# Reading an antibody interface on an ABM domain

Target, an ABM domain-containing protein from Chloroflexota: MYASIRKYYIIPGTLEELLRRVQEGFVPLISQIPGFRAYYVLEVRNDEVLSISIFDTQAGAEESVRRSADWVAKYLDSFLQGLPEIIVGQVRVQSSRMSFQ

Starting antibody Fv, with heavy and light variable domains: VH: EVQLQQSGPELEKPGASVKISCMASGYTFTEYTMNWVKQSNGKSLEWIGNIDAENGVTRYNQKFKDKATLTVDKSSSTAYMQLKSLTSEDSAVYYCARSERRPGRLVPLDYWGQGTSVTVSS VL: DIVMTQSPATLSVTPGDRVSLSCRASQSVHSFLHWYQQKSHESPRLLIKYASYSVIPSRFSGSGSGSDFTLSINSVEPEDVGVYYCQNTNGPVGTFGSGTKLEIK

Backbone model:
Amino acid sequence: MYASIRKYYIIPGTLEELLRRVQEGFVPLISQIPGFRAYYVLEVRNDEVLSISIFDTQAGAEESVRRSADWVAKYLDSFLQGLPEIIVGQVRVQSSRMSFQ
Amino acid sequence: EVQLQQSGPELEKPGASVKISCMASGYTFTEYTMNWVKQSNGKSLEWIGNIDAENGVTRYNQKFKDKATLTVDKSSSTAYMQLKSLTSEDSAVYYCARSERRPGRLVPLDYWGQGTSVTVSS
Amino acid sequence: DIVMTQSPATLSVTPGDRVSLSCRASQSVHSFLHWYQQKSHESPRLLIKYASYSVIPSRFSGSGSGSDFTLSINSVEPEDVGVYYCQNTNGPVGTFGSGTKLEIK
């Protein structure tokens, strides 16, 4: 199981519209990639957004990075202060108390 | 308490070279990008270029690509700009200015040095 | 290159006035527009980033998007004398406007 973590610096005041576009446009795209498990977008602070995507396979995680780059360039470019910082890693320890709804 | 301390005024002859220093303090030097700006006649501001303090990658305004060379020394938290083949048109005040490290896009200049006057005698 | 046009070149005002300084880009820069203040014998100082985000709470506010931008000073004080520059960062070159000089009558 693999996680992709992406940190974005966004234009102040654009968070709500960015989140709306992600929910409506990107979530359907990423959830169709084979091996998709979960996707989270964290508000870290007013101008920082962090996304986490979880996949069964390294191939799925890598495809998500490519799809994210294309989608973000097309739909979010004017919201971003620069390119995201990206980390992809293998999940070696996992624990969850709840089923996601 | 972010401070950018630039080297002192320079008086040079046409054809000479000059190297201006910008010593940073009050922040982690390698987490930011250092920019250089020319101010002519006390008014006109021109962005010269910038350098990523972590990896040394430079970006230049085409107008200054053959005039300026930007370098950094991580160990001393100091950025440098060398101007070569000086002419009277290079007489100006030069600023270093810090920006957030944002790959792929220029960002605003949040802290500025005090400026270095360069005078090229005719 | 994106050309940044500032108007007026000089603005003479009375303390207490509400004033507006104009910056126009030759093509859309979205919200990648920033304002700087330079007082006499000082370095420029960042006032507004991304069109409307005030770096320090003050009498200065910014508005606009695309190609037309405004810096507003709610109630001018003598310490506001100086030159105001806009800069775009949407293109590969961070182009500055020519500045607006603010004076007190």

The site combines target Y9 and E85 in strands, T14, D77 and S78 in helices, and the loop residues I11, P12 and L80 through L83. Numbering runs sequentially along each chain, without an antibody numbering scheme. All structures and effects described here are model predictions, untested by experiment.

At the start, CDR-H3 engages target Y9, D77, L80, Q81 and L83, largely through hydrogen bonds and a salt bridge. Rings from CDR-L1 and CDR-L2 cover target I11, P12, S78 and Q81. Each variant is built on, and compared with, the best design so far, called the incumbent.

## CDR-L1 beside target I11 and S78

The first variant changes F to K at light position 32, where the phenyl ring rests against target I11 and S78. The predicted annotation is that this makes the antibody bind far worse. The model cannot place the variant reliably on the target. In these surroundings, a flexible, charged side chain apparently cannot stand in for the ring.

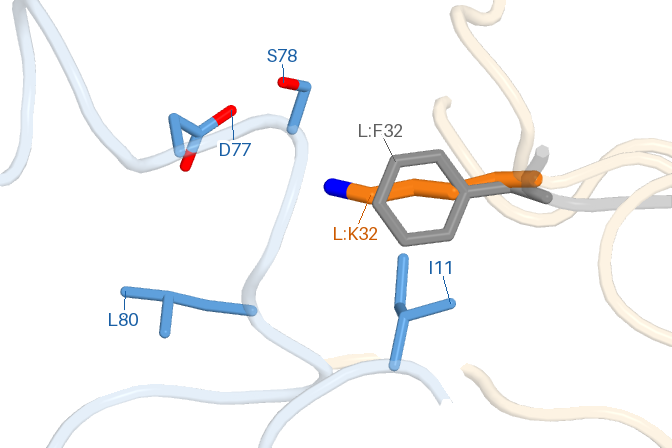
Light F to K at position 32 near target I11, D77, S78 and L80, with the old side chain gray, the new one orange and target residues blue. The close-ups each come from a single predicted structure, whose polar contacts are dashed; the text counts only contacts that most of the models share.

The next variant changes F to S at light position 32, replacing the same ring beside target I11 and S78. Its predicted affinity class is severely compromised, and again no dependable complex emerges. Serine is probably too short to cover the surface that phenylalanine reaches. The starting design remains the incumbent.

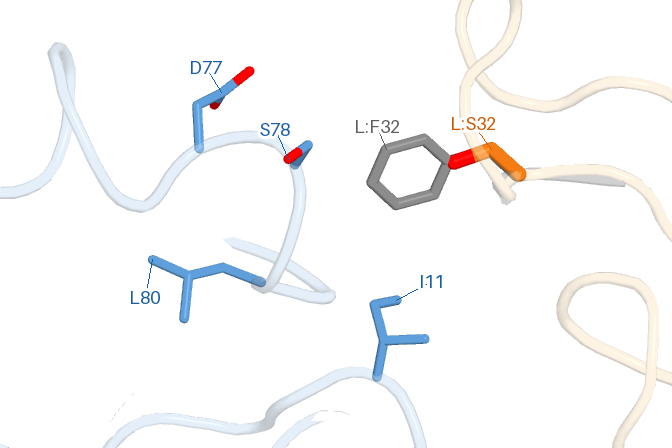
Light F to S at position 32, laid onto the earlier design's pose, with target I11, D77, S78 and L80.

## The loops around target Q81

Four changes come together: P to H at heavy position 103, V to Q at heavy 107, Y to W at light 50, and N to K at light 90. Heavy P103 shares a backbone hydrogen bond with target L83, and heavy V107 only grazes target Q81. Light Y50 lies against target I11, P12 and Q81, while light N90 has no lasting contact. The computed binding call is a gain, and all four changes enter the incumbent.

Heavy H103 keeps the backbone bond, and heavy Q107 adds a hydrogen bond to the backbone of target Q81. Light W50 covers the same residues as the tyrosine, and light K90 makes no steady contact. Heavy R102 stops packing against target Q81. The new polar bond and the broader ring are plausible contributors, but neither is isolated.

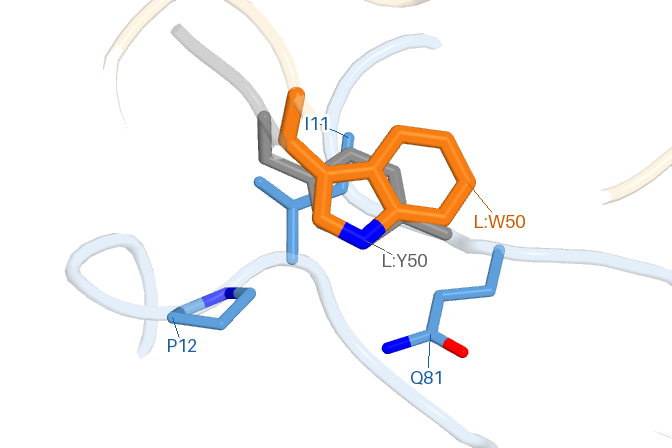
Light Y to W at position 50, with target I11, P12 and Q81.

The following variant changes H to V at heavy position 103 and Q to R at heavy 107. The old residues hydrogen-bond to the backbones of target L83 and Q81, respectively. The pair is predicted to make the antibody bind far worse, and the model finds no convincing arrangement. A branched valine might alter the loop's shape, or arginine might fit poorly where the amide sat.

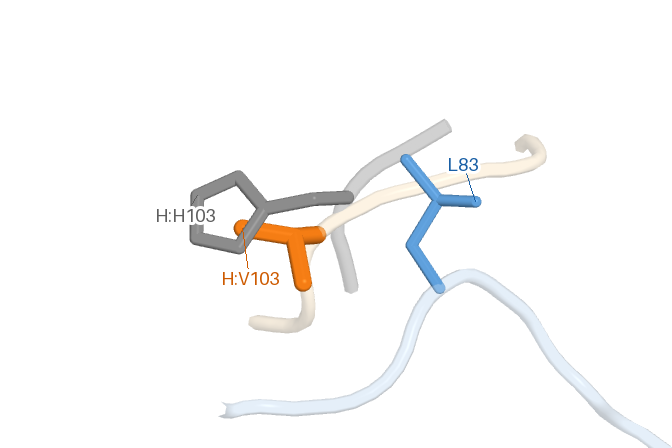
Heavy H to V at position 103, with target L83.

## CDR-H1 at the margin

Here the only change is T to Y at heavy position 33, a residue with no persistent target contact. The predicted affinity class is improved, and heavy Y33 joins the incumbent. The tyrosine makes no persistent contact either, so the contacts do not explain the result. Support for a neighboring loop is one conjecture.

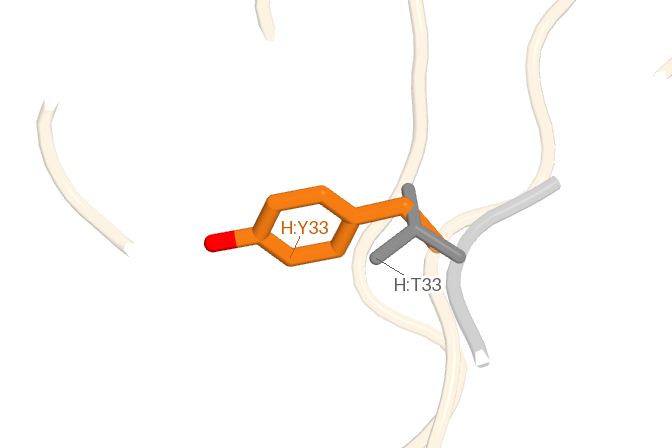
Heavy T to Y at position 33, with no target residue near enough to draw.

## Where CDR-H3 and the light chain share the site

This variant changes R to T at heavy position 105, Q to K at heavy 107, F to V at light 32, and Y to R at light 53. Heavy R105 forms a salt bridge with target D77 and bonds to the backbone of target L80, while heavy Q107 bonds to that of target Q81. Light F32 meets target I11 and S78, and light Y53 meets target P12. The modelled binding call is a large loss. No trustworthy pose results, perhaps because polar and nonpolar contacts are disturbed all at once.

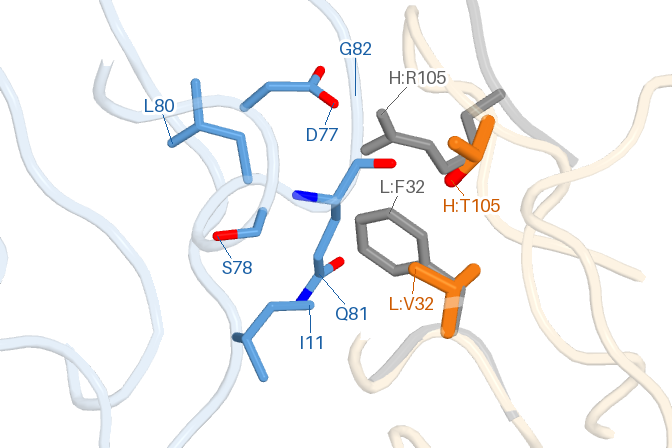
Light F to V at position 32 and heavy R to T at 105, laid onto the earlier design's pose, with target I11, D77, S78 and L80 through G82.

Next come R to W at heavy position 105 and Y to F at light 53. The arginine holds target D77 and the L80 backbone, and the tyrosine leans on target P12. The predicted annotation is much worse binding, with the placement left uncertain. Light 53 loses only a hydroxyl, so suspicion falls on the bulky tryptophan, which may be poorly shaped to reach target D77.

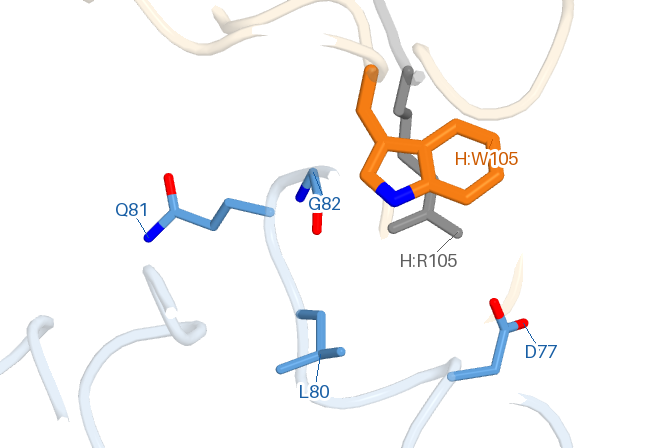
Heavy R to W at position 105, with target D77, L80, Q81 and G82.

Another variant changes Q to T at heavy position 107, F to K at light 32, W to Y at light 50, and Y to H at light 53. The glutamine bonds to the target Q81 backbone, and the light-chain rings together cover target I11, P12, S78 and Q81. The expected affinity class is heavily compromised.

This time there is a pose to read. Light K32 touches target I11 and bonds to the target L80 backbone, which heavy R105 releases. Heavy T107 loses steady contact, and light Y50 misses target P12, although light H53 still meets it. Heavy R102, H103 and R105 gain packing against target Q81, L83 and G82, respectively. Those additions apparently do not offset the losses at heavy 107 and light 50.

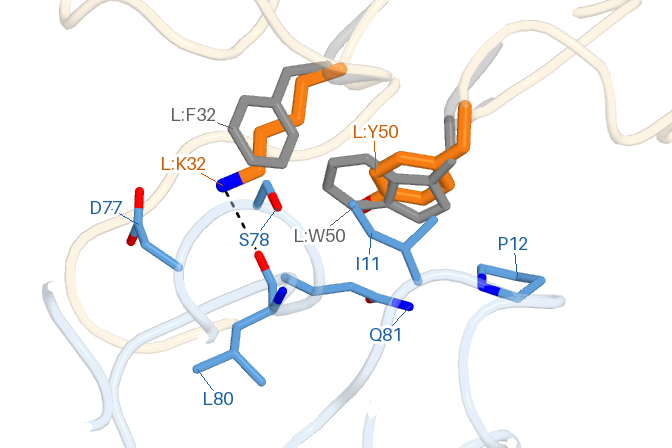
Light F to K at position 32 and W to Y at 50, with target I11, P12, D77, S78, L80 and Q81.

Now the changes are Q to H at heavy position 107 and W to L at light 50. The glutamine bonds to the target Q81 backbone, and the tryptophan spans target I11, P12 and Q81. The predicted binding call is a steep loss, and the model settles on no clear complex. Leucine lacks the broad face of tryptophan, and histidine may not reproduce the amide's geometry. Either could matter, and the incumbent stands.

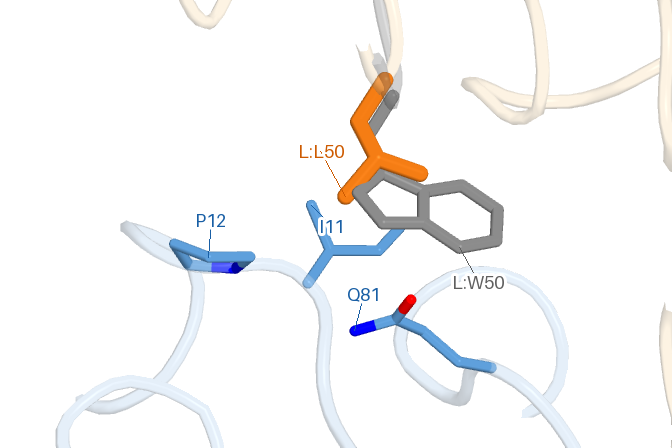
Light W to L at position 50, with target I11, P12 and Q81.

## CDR-L1 between target I11 and D77

The next variant changes S to L at light position 31 and F to K at light 32. The serine has no steady contact, while the phenylalanine sits against target I11 and S78. The pair is predicted to make the antibody bind better, and both changes are carried forward.

Light L31 now contacts target I11. Light K32 keeps the contacts with target I11 and S78, forms a salt bridge with target D77, and hydrogen-bonds to the backbones of target D77 and L80. Heavy R105 gives up its bond to target L80 and gains contact with target G82, while heavy R102 packs against target Q81 again.

Lysine here also appears in two variants predicted to bind far worse, so context matters. One inference is that leucine supplies nonpolar cover while the lysine's amine serves the carboxylate and backbone carbonyls. Leucine is never tried alone, however, and those earlier variants also differ elsewhere.

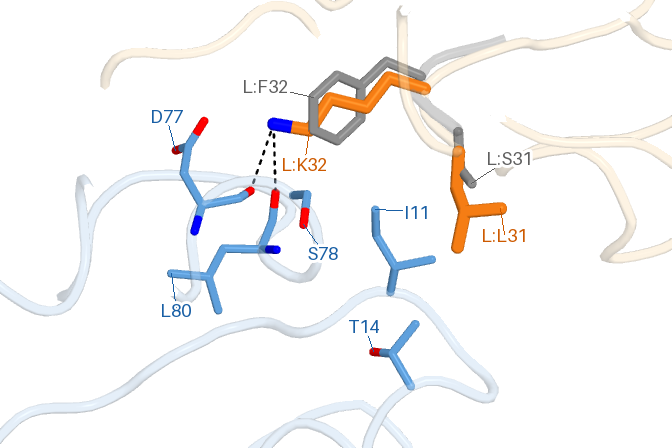
Light F to K at position 32 and S to L at 31, with target I11, T14, D77, S78 and L80.

## The tip of CDR-H3

This variant changes R to L at heavy position 102, G to Q at heavy 104, R to P at heavy 105, and H to F at light 30. Heavy R102 lies against target Y9 and Q81 and hydrogen-bonds to the latter, while heavy G104 just brushes target L83. Heavy R105 pairs with target D77 and runs along target Q81 through L83, and light H30 touches target S78. The computed affinity class is severely compromised, with no reliable placement. Removing a glycine and adding a proline may reshape the loop, which also loses the polar tips of both arginines.

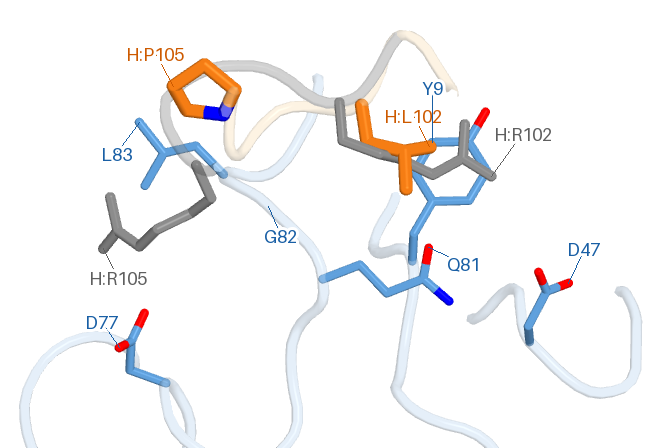
Heavy R to L at position 102 and R to P at 105, laid onto the earlier design's pose, with target Y9, D47, D77 and Q81 through L83.

The following changes are all in the heavy chain: R to W at position 102, H to F at 103, G to N at 104, and R to Y at 105. The old stretch engages target Y9, D77 and Q81 through L83, including the backbone bond from heavy H103 to target L83. The predicted binding call is a large loss, and the complex is again unresolved. Several rings and the loss of glycine may be more than this loop can accommodate, though no single change can be blamed.

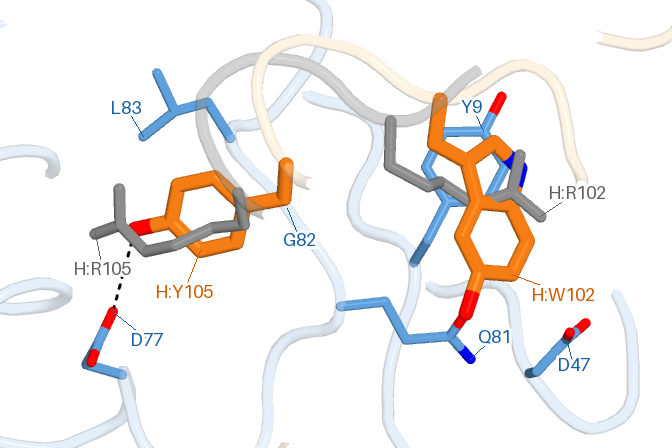
Heavy R to Y at position 105 and R to W at 102, with target Y9, D47, D77 and Q81 through L83.

## Partners of target D77 and P12

Here the changes are R to Y at heavy position 105 and H to G at light 30. The arginine bridges to target D77 and lines target Q81 through L83, and the histidine touches target S78. The predicted annotation is that the antibody binds about the same, so the incumbent stays.

Heavy Y105 hydrogen-bonds to target D77 and rests against it and target G82. Light G30 only skims target S78, and light K90 gains a salt bridge with target D77. Heavy R102 loses its packing with target Q81, as does light K32 with target I11. The new partners for the aspartate may balance these losses.

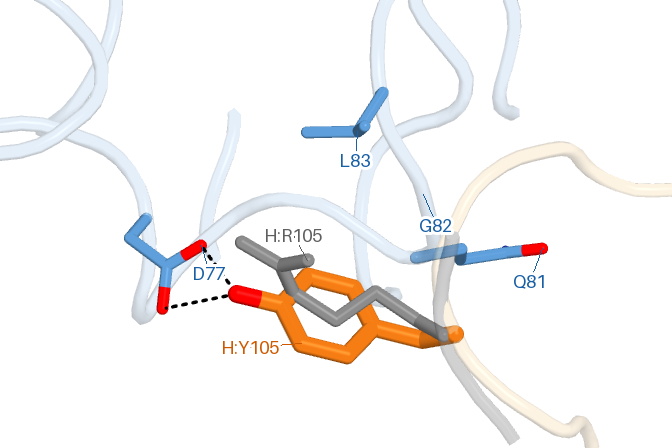
Heavy R to Y at position 105, with target D77 and Q81 through L83.

Next are R to G at heavy position 105 and Y to L at light 53. The old residues contact target D77 and Q81 through L83, and target P12, respectively. The modelled affinity class is compromised. Light L53 still meets target P12, but heavy G105 only grazes target Q81 and G82, and heavy R102 stops packing against target Q81. The missing side chain at heavy 105 is the likelier cause, since glycine cannot reach the aspartate.

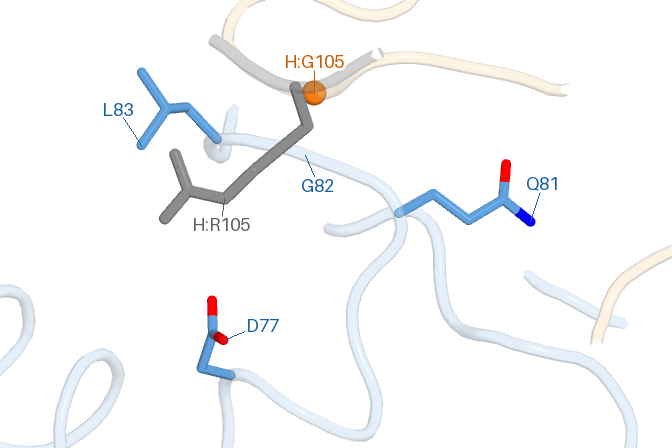
Heavy R to G at position 105, with target D77 and Q81 through L83.

Another variant changes R to K at heavy position 101, which has no steady contact, and Y to D at light 53, which lies against target P12. The computed binding call is essentially no change, and neither is kept. Heavy K101 has no steady contact either, light D53 still touches target P12, and heavy H103 gains packing with target L83. This suggests that the contact from light 53 does not require a ring.

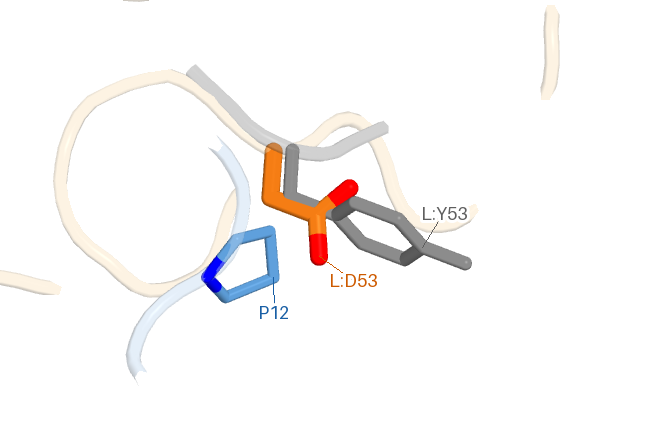
Light Y to D at position 53, with target P12.

Now R to Y at heavy position 105 is made alone, replacing the arginine that pairs with target D77 and flanks target Q81 through L83. The antibody is predicted to bind much as before, and the incumbent is retained. Heavy Y105 lies against target D77 and hydrogen-bonds to it. Light K32 loses its salt bridge and its contact with target I11, and heavy R102 loses its packing with target Q81.

A neutral donor of suitable reach thus seems adequate at heavy 105. Since the outcome is similar with glycine at light 30, that histidine probably adds little in this setting.

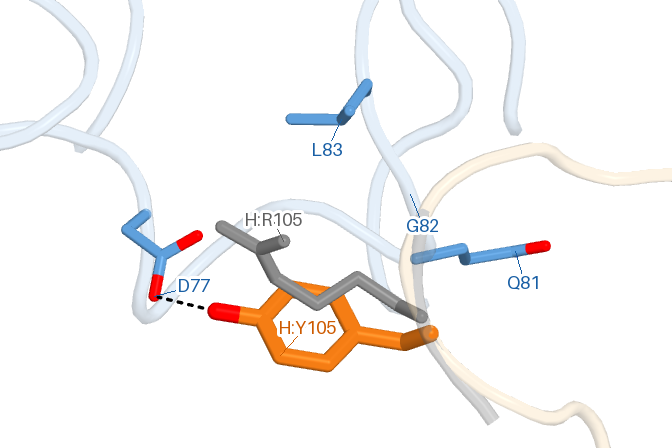
Heavy R to Y at position 105, shown beside target D77, Q81, G82 and L83.

## Contacts with target Y9, I11 and Q81

This variant changes R to D at heavy position 102 and W to I at light 50. The arginine lies against target Y9 and bonds to target Q81, while the tryptophan covers target I11, P12 and Q81. The predicted affinity class is severely compromised, and no credible pose appears. Both replacements are smaller and one reverses a charge, so target Q81 may lose support from both chains.

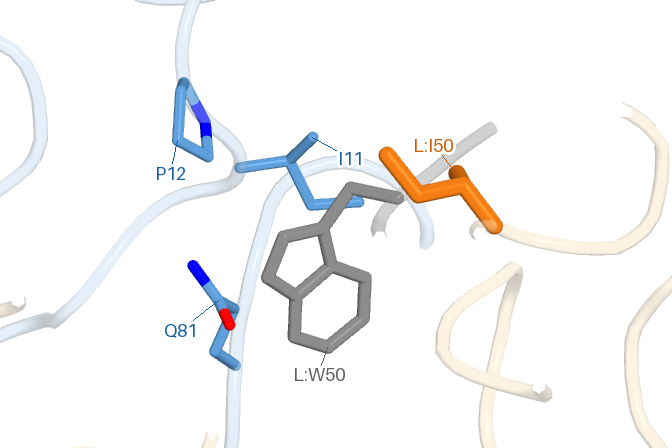
Light W to I at position 50, with target I11, P12 and Q81.

## The complete interface

The best design is the incumbent established by the changes at light positions 31 and 32: VH: EVQLQQSGPELEKPGASVKISCMASGYTFTEYYMNWVKQSNGKSLEWIGNIDAENGVTRYNQKFKDKATLTVDKSSSTAYMQLKSLTSEDSAVYYCARSERRHGRLQPLDYWGQGTSVTVSS VL: DIVMTQSPATLSVTPGDRVSLSCRASQSVHLKLHWYQQKSHESPRLLIKWASYSVIPSRFSGSGSGSDFTLSINSVEPEDVGVYYCQNTKGPVGTFGSGTKLEIK

Relative to the start, it carries heavy Y33, H103 and Q107, and light L31, K32, W50 and K90. It is predicted to bind far better than the starting antibody, although the modelled interface is only moderately certain.

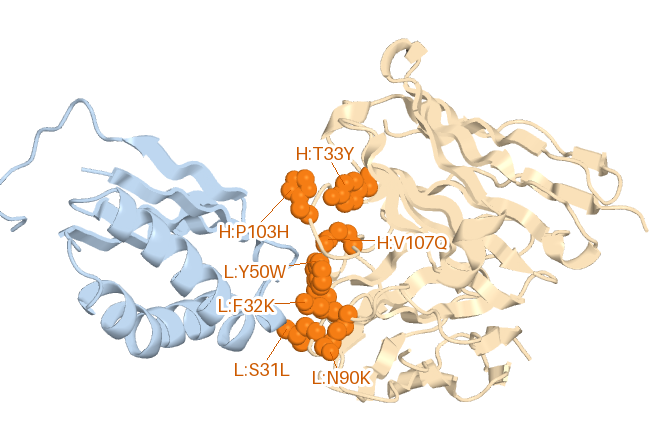
The whole final complex, with the target pale blue, the binder pale orange and side chains that differ from the start as orange spheres.

## What this target asks of a binder

The predictions favor nonpolar cover over target I11 and P12, supplied by a broad ring at light 50 and leucine at light 31. They favor hydrogen-bond donors around target D77: lysine at light 32, accompanied by that leucine, and arginine or tyrosine at heavy 105. Along target Y9 and Q81 through L83, they favor arginine at heavy 102, glutamine at heavy 107, and a loop shape that preserves the backbone bond from heavy 103. Tyrosine at heavy 33 is favored for reasons the contacts do not reveal, while light 30, light 53 and heavy 101 appear more permissive.

The predictions discourage small side chains at light 32 and heavy 105, aliphatic replacements at light 50, and wholesale rewriting of the CDR-H3 tip. Most of these cautions come from combined changes, so they say more about those combinations than about any one residue.